Substitutions in a nanobody directed at ribosomal protein bL21

A loop leucine, set among several glutamates, marked the site on the target, large ribosomal subunit protein bL21 from Agathobacter rectalis. All structures and binding effects described here were predicted by computation, and none was measured in a laboratory.

Target sequence: MYAIIATGGKQYKVSEGDIITIEKLGVEAGEKVTFDQVLVVGGDDLKVGDPTVAGATVEASVVKEGRAKKVIVYKYKRKTGYHKKNGHRQAFTQVKIEKING

Starting nanobody: QVQLQESGGGLVQTGGSLRLSCKASGRTFDIRLMAWSRQAPGKQREFVASILWRLGVTYYSGSVKGRFTVSRDNAKETVYLQMNDLKPEDSAVYYCAAGNINDLKAPDDEYDYWGRGTQVTVSS

Predicted starting complex, target first:
């Protein structure tokens, strides 16, 4: 059984045991979170959402959180014209898919 | 600028169910995290559950996981707490909170807005 979930503007095809990397959630390793934007639940019975499958969720446990490595751009010469941004590195959460509730 | 109003509380027997609502009104487009907390008499307020609106990700305290479900209705700007298999220890005033927060486990002092609360009483 698999699901397609949407989070952070991206879609992920997942099965139980899979590990995915998503936007930072602000939780500690070992904590559990639930995704409620389930677009498809597949397996013996296919459920396709409109746009989400009603009542479907995907449970996951946090493996770790961190920041992606910086990409050092040698041509970063316009620092004085640089607009304020959320840092140079994307914060992330890595989760393990524990259960698909279809 | 944002008002939160809880509703749906009441008296229910052990094993029963209630559905709480938290309606947000005002300038709500900056809200990223909404949460439920509860406080029983003589106890500290404790976290129940939270949801990141844009991500569709929820987090539950261990005491309610598997029994409570958070959902949302974006058109009504409302968050729901479906409470099943209620126990006497779930009796409390339930508060809704919100803020421009990206972390599911935000401490209470980071929330900008709090509702007045709704009483839930679970009888034996």
């Amino acid at each position: 059984m698999y699901a397609i979930i949407a989070t952070g503007g991206k879609q992920y095809k997942v099965s139980e045991g899979d590990i995915i990397t998503i936007e930072k959630l602000g939780v500690e390793a070992g904590e559990k979170v639930t995704f409620d934007q389930v677009l498809v639940v597949g397996g013996d019975d296919l459920k396709v959402g409109d746009p989400t499958v009603a009542g479907a969720t995907v449970e996951a446990s946090v493996v770790k959180e961190g920041r992606a490595k910086k990409v050092i751009v040698y041509k970063y010469k316009r620092k004085t014209g640089y607009h304020k941004k959320n840092g140079h590195r994307q914060a992330f959460t890595q989760v393990k898919i524990e259960k698909i509730n279809g | 600028q944002v008002q939160l109003q809880e509703s749906g509380g009441g008296l229910v027997q052990t094993g029963g169910s209630l559905r709480l609502s938290c309606k947000a009104s005002g300038r709500t487009f900056d809200i990223r995290l909404m949460a439920w907390s509860r406080q029983a008499p003589g106890k500290q307020r404790e976290f129940v559950a939270s949801i990141l609106w844009r991500l569709g990700v929820t987090y539950y305290s261990g005491s309610v996981k598997g029994r409570f479900t958070v959902s949302r209705d974006n058109a009504k700007e409302t968050v729901y707490l479906q409470m099943n298999d209620l126990k006497p220890e779930d009796s409390a005033v339930y508060y809704c909170a919100a803020g421009n927060i990206n972390d599911l486990k935000a401490p209470d002092d980071e929330y900008d807005y709090w509702g007045r609360g709704t009483q839930v009483t679970v009888s034996s």

Residues were numbered sequentially along each chain, without an antibody numbering scheme. That leucine, target Leu25, touched binder Val57 in CDR2 and Leu104 in CDR3. CDR2 also paired its backbone with target Thr34 and Asp36. Each candidate was made from, and compared with, the best design so far, called the baseline.

1. The binder received isoleucine in place of Arg54, tyrosine in place of Leu55 and leucine in place of Tyr59. Arg54 had no stable contact, Leu55 touched target Thr7 and Glu23, and Tyr59 hydrogen-bonded to target Glu31. The set was computed to be about neutral and was not kept. Tyr55 lay against target Gly8, Leu59 met target Val27 and Glu31 without the hydrogen bond, and binder Asp103 gained a salt bridge to target Lys24. Gains and losses may have balanced.

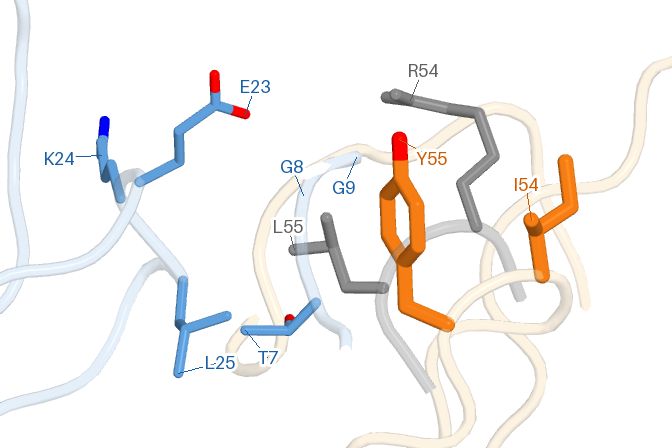
Tyrosine in place of Leu55 and isoleucine in place of Arg54, with old side chains gray, new ones orange, and target residues, including Thr7, Gly8 and Glu23, blue. Throughout, dashed lines are the polar contacts of just the one model drawn; only those that persist from model to model count as bonds in the text.

2. Glutamate in place of Arg54 and leucine in place of Asn100 altered two binder residues with no lasting hold on the target. The pair was computed to be unfavorable, and no reliable complex emerged. Added negative charge near target Glu23 may have contributed.

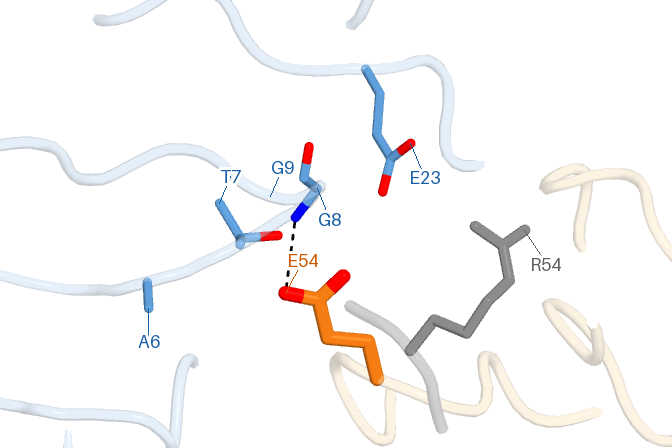
Glutamate in place of Arg54, near target Thr7, Gly8 and Glu23.

3. This candidate had phenylalanine in place of Leu55, valine in place of Leu104 and serine in place of Lys105. Leu55 had rested on target Glu23 and Leu104 on target Leu25 and Val27, while Lys105 formed salt bridges with target Glu28 and Glu31. The result was computed to be strongly unfavorable, with the binder's position uncertain. Serine's inability to form those bridges was one plausible cause.

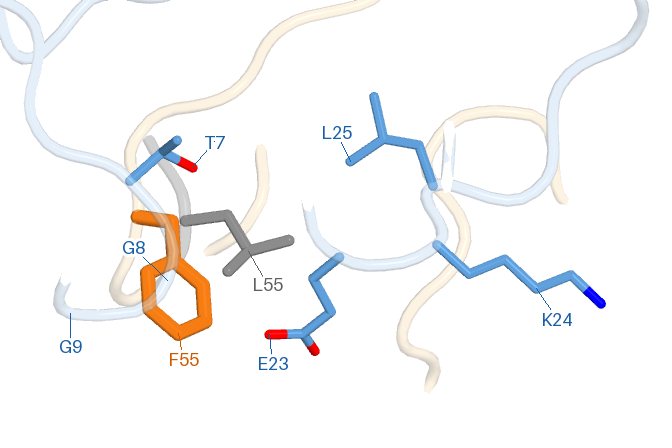
Phenylalanine in place of Leu55, superimposed on the baseline pose beside target Thr7 and Glu23.

4. Glutamate went in place of Arg32, which had no stable contact, and serine in place of Thr58, which hydrogen-bonded to the backbone of target Thr34. Computed to be strongly favorable, this candidate became the baseline. Ser58 preserved the bonding, binder Glu32 found no partner, and binder Asp103 gained a salt bridge to target Lys24. That bridge had also appeared in the neutral first candidate, so the contacts did not explain the size of the gain.

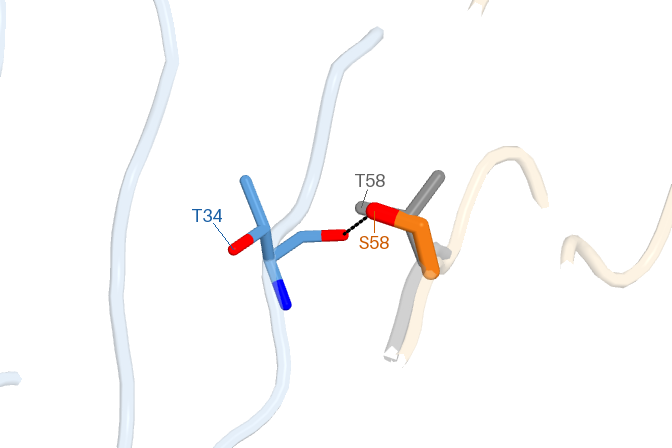
Serine in place of Thr58, beside target Thr34.

5. CDR3 took alanine in place of Gly99, glutamine in place of Asn102 and asparagine in place of Asp103. Gly99 had no steady partner, Asn102 grazed target Lys24 and Leu25, and Asp103 bridged to target Lys24 and touched Gly26. The combination was computed to be strongly favorable and was carried forward. Gln102 hydrogen-bonded to target Glu23 and the Lys24 backbone, and binder Tyr59 gained contact with target Val27, although Asn103 gave up the bridge. Glutamine's extra methylene probably supplied useful reach, but its effect was not isolated.

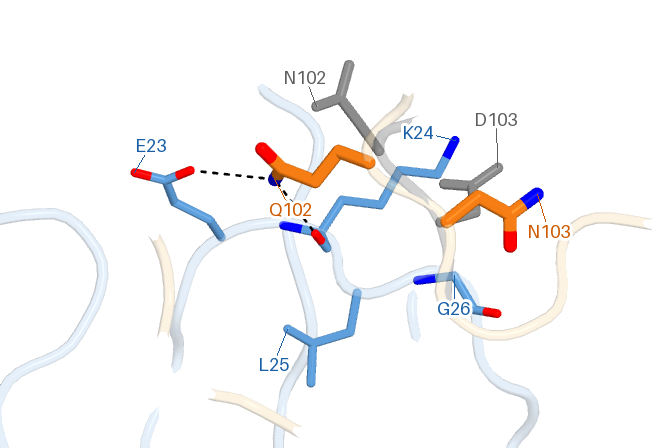
Glutamine in place of Asn102 and asparagine in place of Asp103, along target Glu23 to Gly26.

6. Methionine in place of Gly56 came with arginine in place of Leu104. The old residues had made backbone hydrogen bonds to target Asp36 and Leu25, respectively. These substitutions were computed to be highly unfavorable, and the binder could not be placed reliably. Methionine may have crowded the backbone pairing, while arginine would have brought charge against nonpolar target Val27.

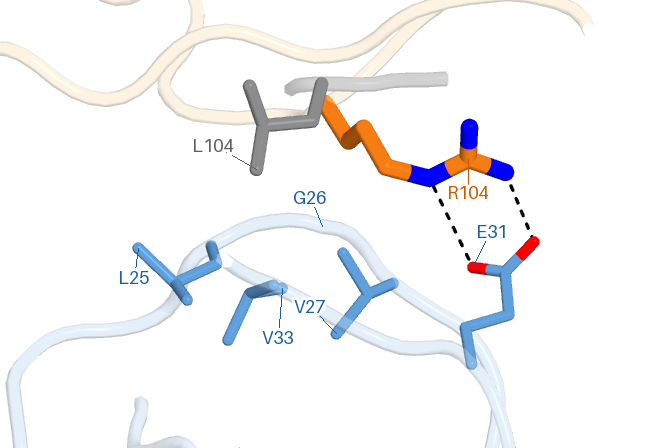
Arginine in place of Leu104, with target Leu25, Val27 and Val33.

7. CDR2 received lysine in place of Leu52, arginine in place of Leu55, alanine in place of Gly56 and phenylalanine in place of Tyr59. Their main target partners had been Leu25, Glu23, Asp36 and Glu31, in that order. The candidate was computed to be unfavorable. Arg55 added hydrogen bonds to the target backbone and Ala56 kept its pairing, but Lys52 left target Leu25 and Phe59 lacked the hydroxyl that had bonded to target Glu31. Binder Gln102 lost its hydrogen bonds, and Arg54 lost a salt bridge to target Glu23 that the baseline had by then acquired. These losses apparently outweighed the gains.

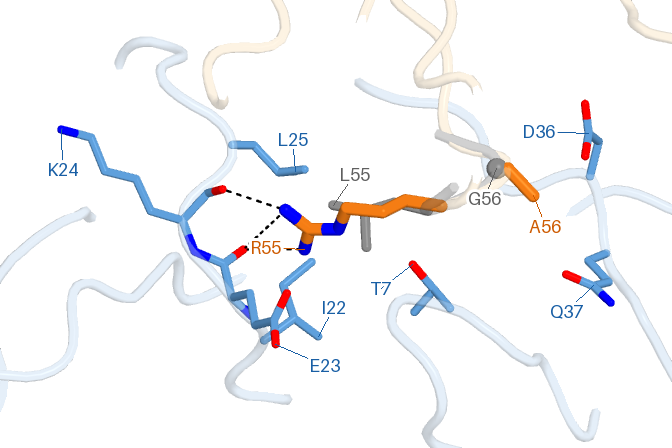
Arginine in place of Leu55 and alanine in place of Gly56, near target Glu23, Lys24 and Asp36.

8. The substitutions were asparagine in place of Arg54, phenylalanine in place of Tyr59, leucine in place of Gln102 and isoleucine in place of Leu104. Arg54 and Gln102 had engaged target Glu23, Tyr59 target Glu31, and Leu104 target Leu25 and Val27. Together they were computed to be strongly unfavorable. Ile104 kept its backbone bond, but the other three lost their polar links, and binder Lys105 parted from target Gly26 and Glu28. Depriving several carboxylates of partners was the likely cost.

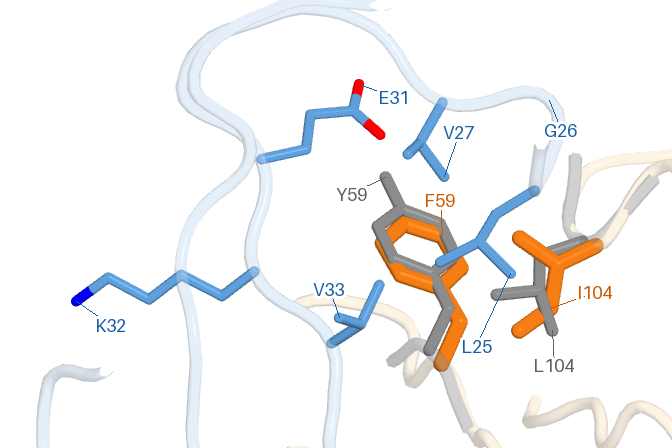
Isoleucine in place of Leu104 and phenylalanine in place of Tyr59, with target Leu25, Val27 and Glu31.

9. The binder took isoleucine in place of Leu33, leucine in place of Trp53, glycine in place of Asp109 and alanine in place of Asp112. None of the four had touched the target consistently. This set was computed to be favorable and became the baseline. The new residues made no stable contacts either, leaving no direct explanation. Removing two negative charges might have eased the approach to an acidic site.

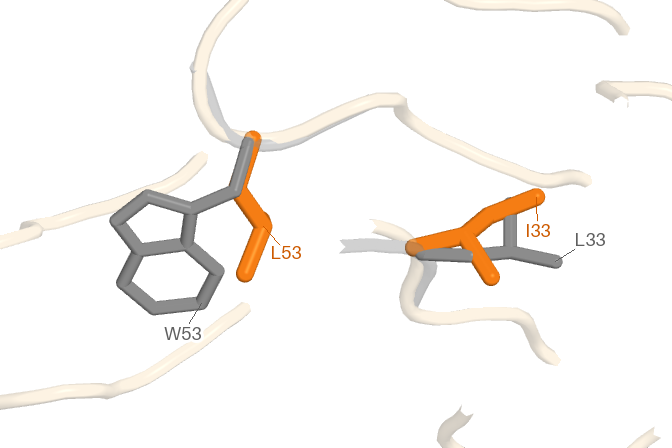
Isoleucine in place of Leu33 and leucine in place of Trp53, with no target residue close enough to draw.

10. Valine in place of Arg54 accompanied alanine in place of Gly56 and glycine in place of Ser58. The old residues had bonded to target Glu23, Asp36 and Thr34, respectively. The effect was computed to be strongly unfavorable. Backbone pairing survived and Ala56 touched target Gln37, but Val54 only brushed target Gly8, and Gly58 lacked serine's extra hydrogen bond. Binder Gln102 let go of target Glu23, and framework Arg72 lost its salt bridge to target Asp36, suggesting that backbone pairing alone was insufficient.

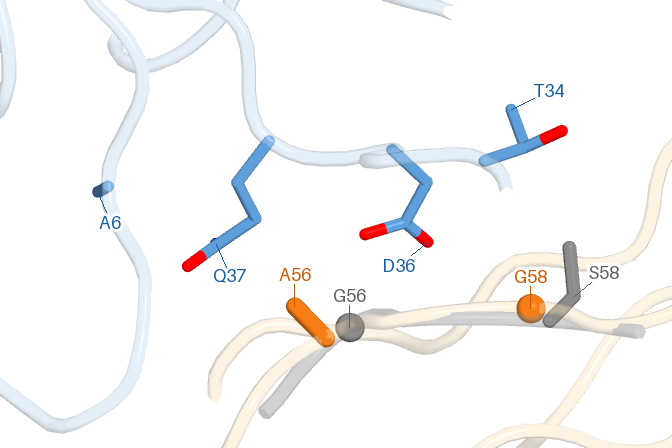
Alanine in place of Gly56 and glycine in place of Ser58, beside target Thr34, Asp36 and Gln37.

11. Glutamate was put in place of Arg54, the salt-bridge partner of target Glu23, and threonine in place of Ser58, which bonded to target Thr34. This pair was computed to be highly unfavorable. Thr58 made the same bonds as serine, whereas Glu54 merely grazed target Gly8 and Gln37, and binder Gln102 lost target Glu23. The charge reversal therefore seemed the likelier cause.

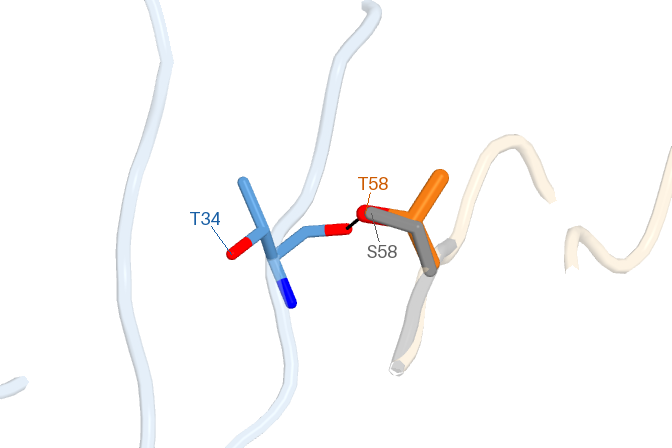
Threonine in place of Ser58, beside target Thr34.

12. CDR3 received leucine in place of Asn100, asparagine in place of Gln102, and aspartate in place of both Asn103 and Ala112. Only Gln102 had been firmly engaged, with target Glu23 and Lys24. The candidate was computed to be strongly unfavorable and gave no dependable binding geometry. Shorter reach at position 102 and two added negative charges were both possible reasons.

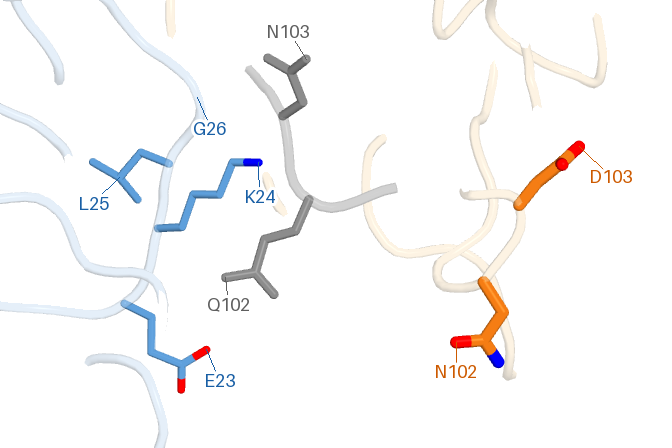
Asparagine in place of Gln102 and aspartate in place of Asn103, superimposed on the baseline pose along target Glu23 to Gly26.

13. Tyrosine went in place of Arg54 and asparagine in place of Lys105. Arg54 had paired with target Glu23, and Lys105 had lain across target Val27 while bridging to Glu28 and Glu31. The change was computed to be strongly unfavorable. Tyr54 scarcely reached target Gln37, and Asn105 retained only a backbone bond to target Gly26. Losing salt bridges to three glutamates probably accounted for the result.

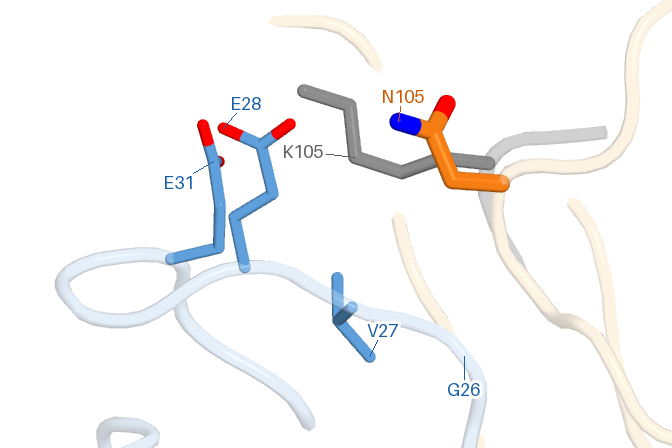
Asparagine in place of Lys105, with target Gly26, Val27, Glu28 and Glu31.

14. Asparagine in place of Arg54 and threonine in place of Gly56 changed the partners of target Glu23 and Asp36. The two were computed to be highly unfavorable in combination. Asn54 made no salt bridge, Thr56 leaned on target Gln37 without the backbone bond, and binder Arg72 lost target Asp36. A branched side chain may have disturbed the close approach that glycine allowed.

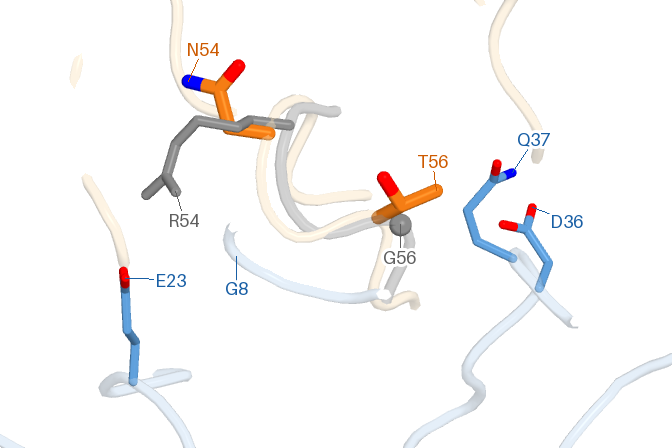
Threonine in place of Gly56 and asparagine in place of Arg54, near target Glu23, Asp36 and Gln37.

15. This candidate carried tyrosine in place of Gly56, isoleucine in place of Tyr59 and glutamate in place of Gln102. The originals had hydrogen-bonded to target Asp36, Glu31 and Glu23, respectively. It was computed to be strongly unfavorable, with no trustworthy model of the complex. Bulk at position 56, the missing hydroxyl and a carboxylate facing target Glu23 could each have contributed.

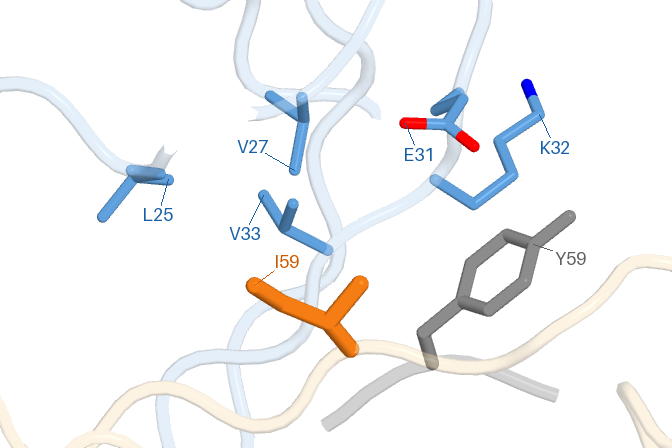
Isoleucine in place of Tyr59, near target Val27, Glu31 and Val33.

16. The binder took asparagine in place of Ile33 and aspartate in place of each of Asn100, Asn103 and Ala112. Asn103 had lightly touched target Leu25 and Gly26, and the others had no steady partners. The set was computed to be unfavorable. Asp103 restored the salt bridge to target Lys24, while binder Lys105 lost its packing against target Glu28. Three added negative charges may have cost more than one bridge returned.

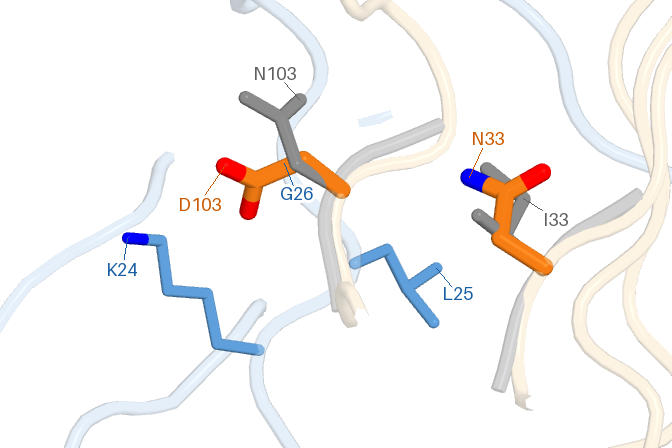
Aspartate in place of Asn103 and asparagine in place of Ile33, with target Lys24, Leu25 and Gly26.

17. CDR2 received threonine in place of Ile51, serine in place of Gly56, tryptophan in place of Ser58 and arginine in place of Tyr59. Ile51 had grazed target Asp36, and the other three had bonded to target Asp36, Thr34 and Glu31. Computed to be strongly unfavorable, the candidate had no well-defined position on the target. Larger side chains at 56 and 58 possibly disrupted the backbone pairing.

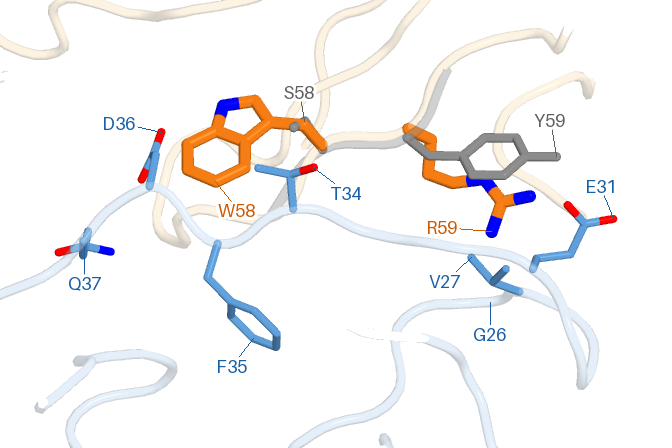
Arginine in place of Tyr59 and tryptophan in place of Ser58, superimposed on the baseline pose near target Glu31 and Thr34.

18. Valine in place of Gly56 and tryptophan in place of Tyr59 joined tyrosine in place of Leu104 and glutamate in place of Lys105. Gly56 had paired with target Asp36, and the rest had clustered around target Val27. The outcome was computed to be highly unfavorable, and the contacts could not be assigned with confidence. Crowding was plausible, as was repulsion of Glu105 by target Glu28 and Glu31.

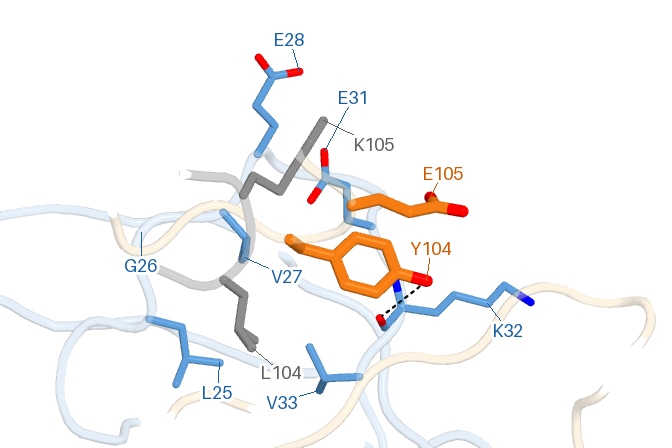
Tyrosine in place of Leu104 and glutamate in place of Lys105, with target Val27, Glu28 and Glu31.

19. The binder received isoleucine in place of Leu55, aspartate in place of Val57, serine in place of Tyr59 and glycine in place of Lys105. Leu55 had rested on target Glu23, Val57 on target Leu25, Val33 and Phe35, and the other two on target Val27 and Glu31. These substitutions were computed to be strongly unfavorable, and no credible pose was found. Aspartate would have put charge on a hydrophobic patch, while serine and glycine were probably too short to maintain the old side-chain contacts.

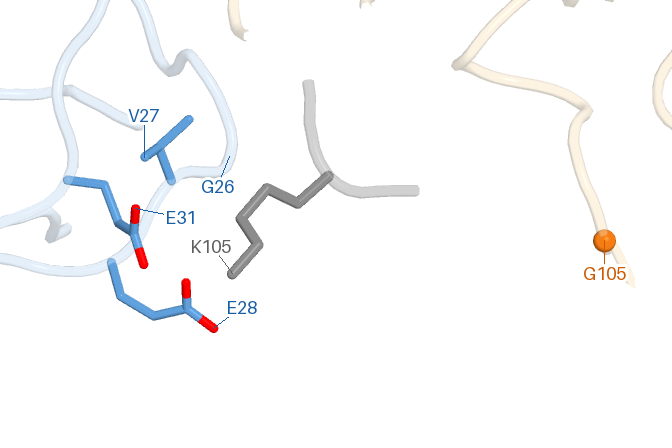
Glycine in place of Lys105, superimposed on the baseline pose beside target Val27, Glu28 and Glu31.

The best design was candidate 9, whose predicted binding was far more favorable than that of the starting nanobody. It combined Glu32 and Ser58 from candidate 4, Ala99, Gln102 and Asn103 from candidate 5, and its own Ile33, Leu53, Gly109 and Ala112. Its interface was modelled with confidence.

Final sequence: QVQLQESGGGLVQTGGSLRLSCKASGRTFDIEIMAWSRQAPGKQREFVASILLRLGVSYYSGSVKGRFTVSRDNAKETVYLQMNDLKPEDSAVYYCAAANIQNLKAPDGEYAYWGRGTQVTVSS

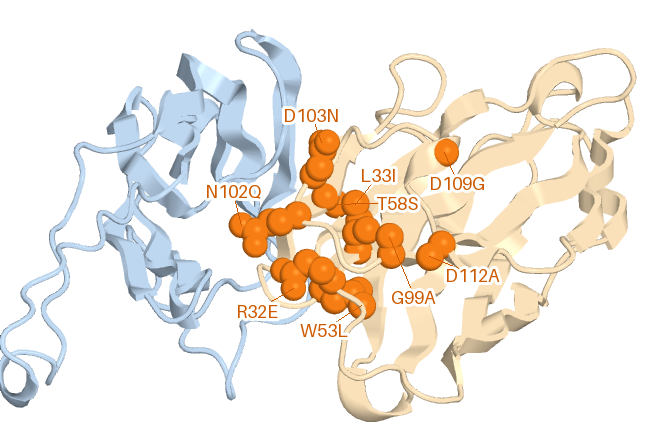
The whole final complex, with the target pale blue, the binder pale orange and side chains that differ from the start as orange spheres.

The predictions favored a binder that paired its backbone with the target and covered a small hydrophobic patch. In CDR2, that meant glycine at 56 against target Asp36 and a small hydroxyl-bearing residue at 58 against target Thr34. Binder Val57 covered target Leu25, Val33 and Phe35, supported by leucines at 52, 55 and 104. Tyrosine at 59 suited target Val27 and Glu31, although changes at 55 and 59 were tolerated in one early combination.

Around that core, the predictions favored positive charges and hydrogen-bond donors long enough to reach the target's acids: Arg54 and Gln102 for target Glu23, Lys105 for target Glu28 and Glu31, and Arg72 for target Asp36. They disfavored combinations that removed these partners once established, enlarged position 56, put charge at 57 or 104, or added acidic residues to CDR3. Because every candidate carried several substitutions, the preferences at individual positions remained inferences.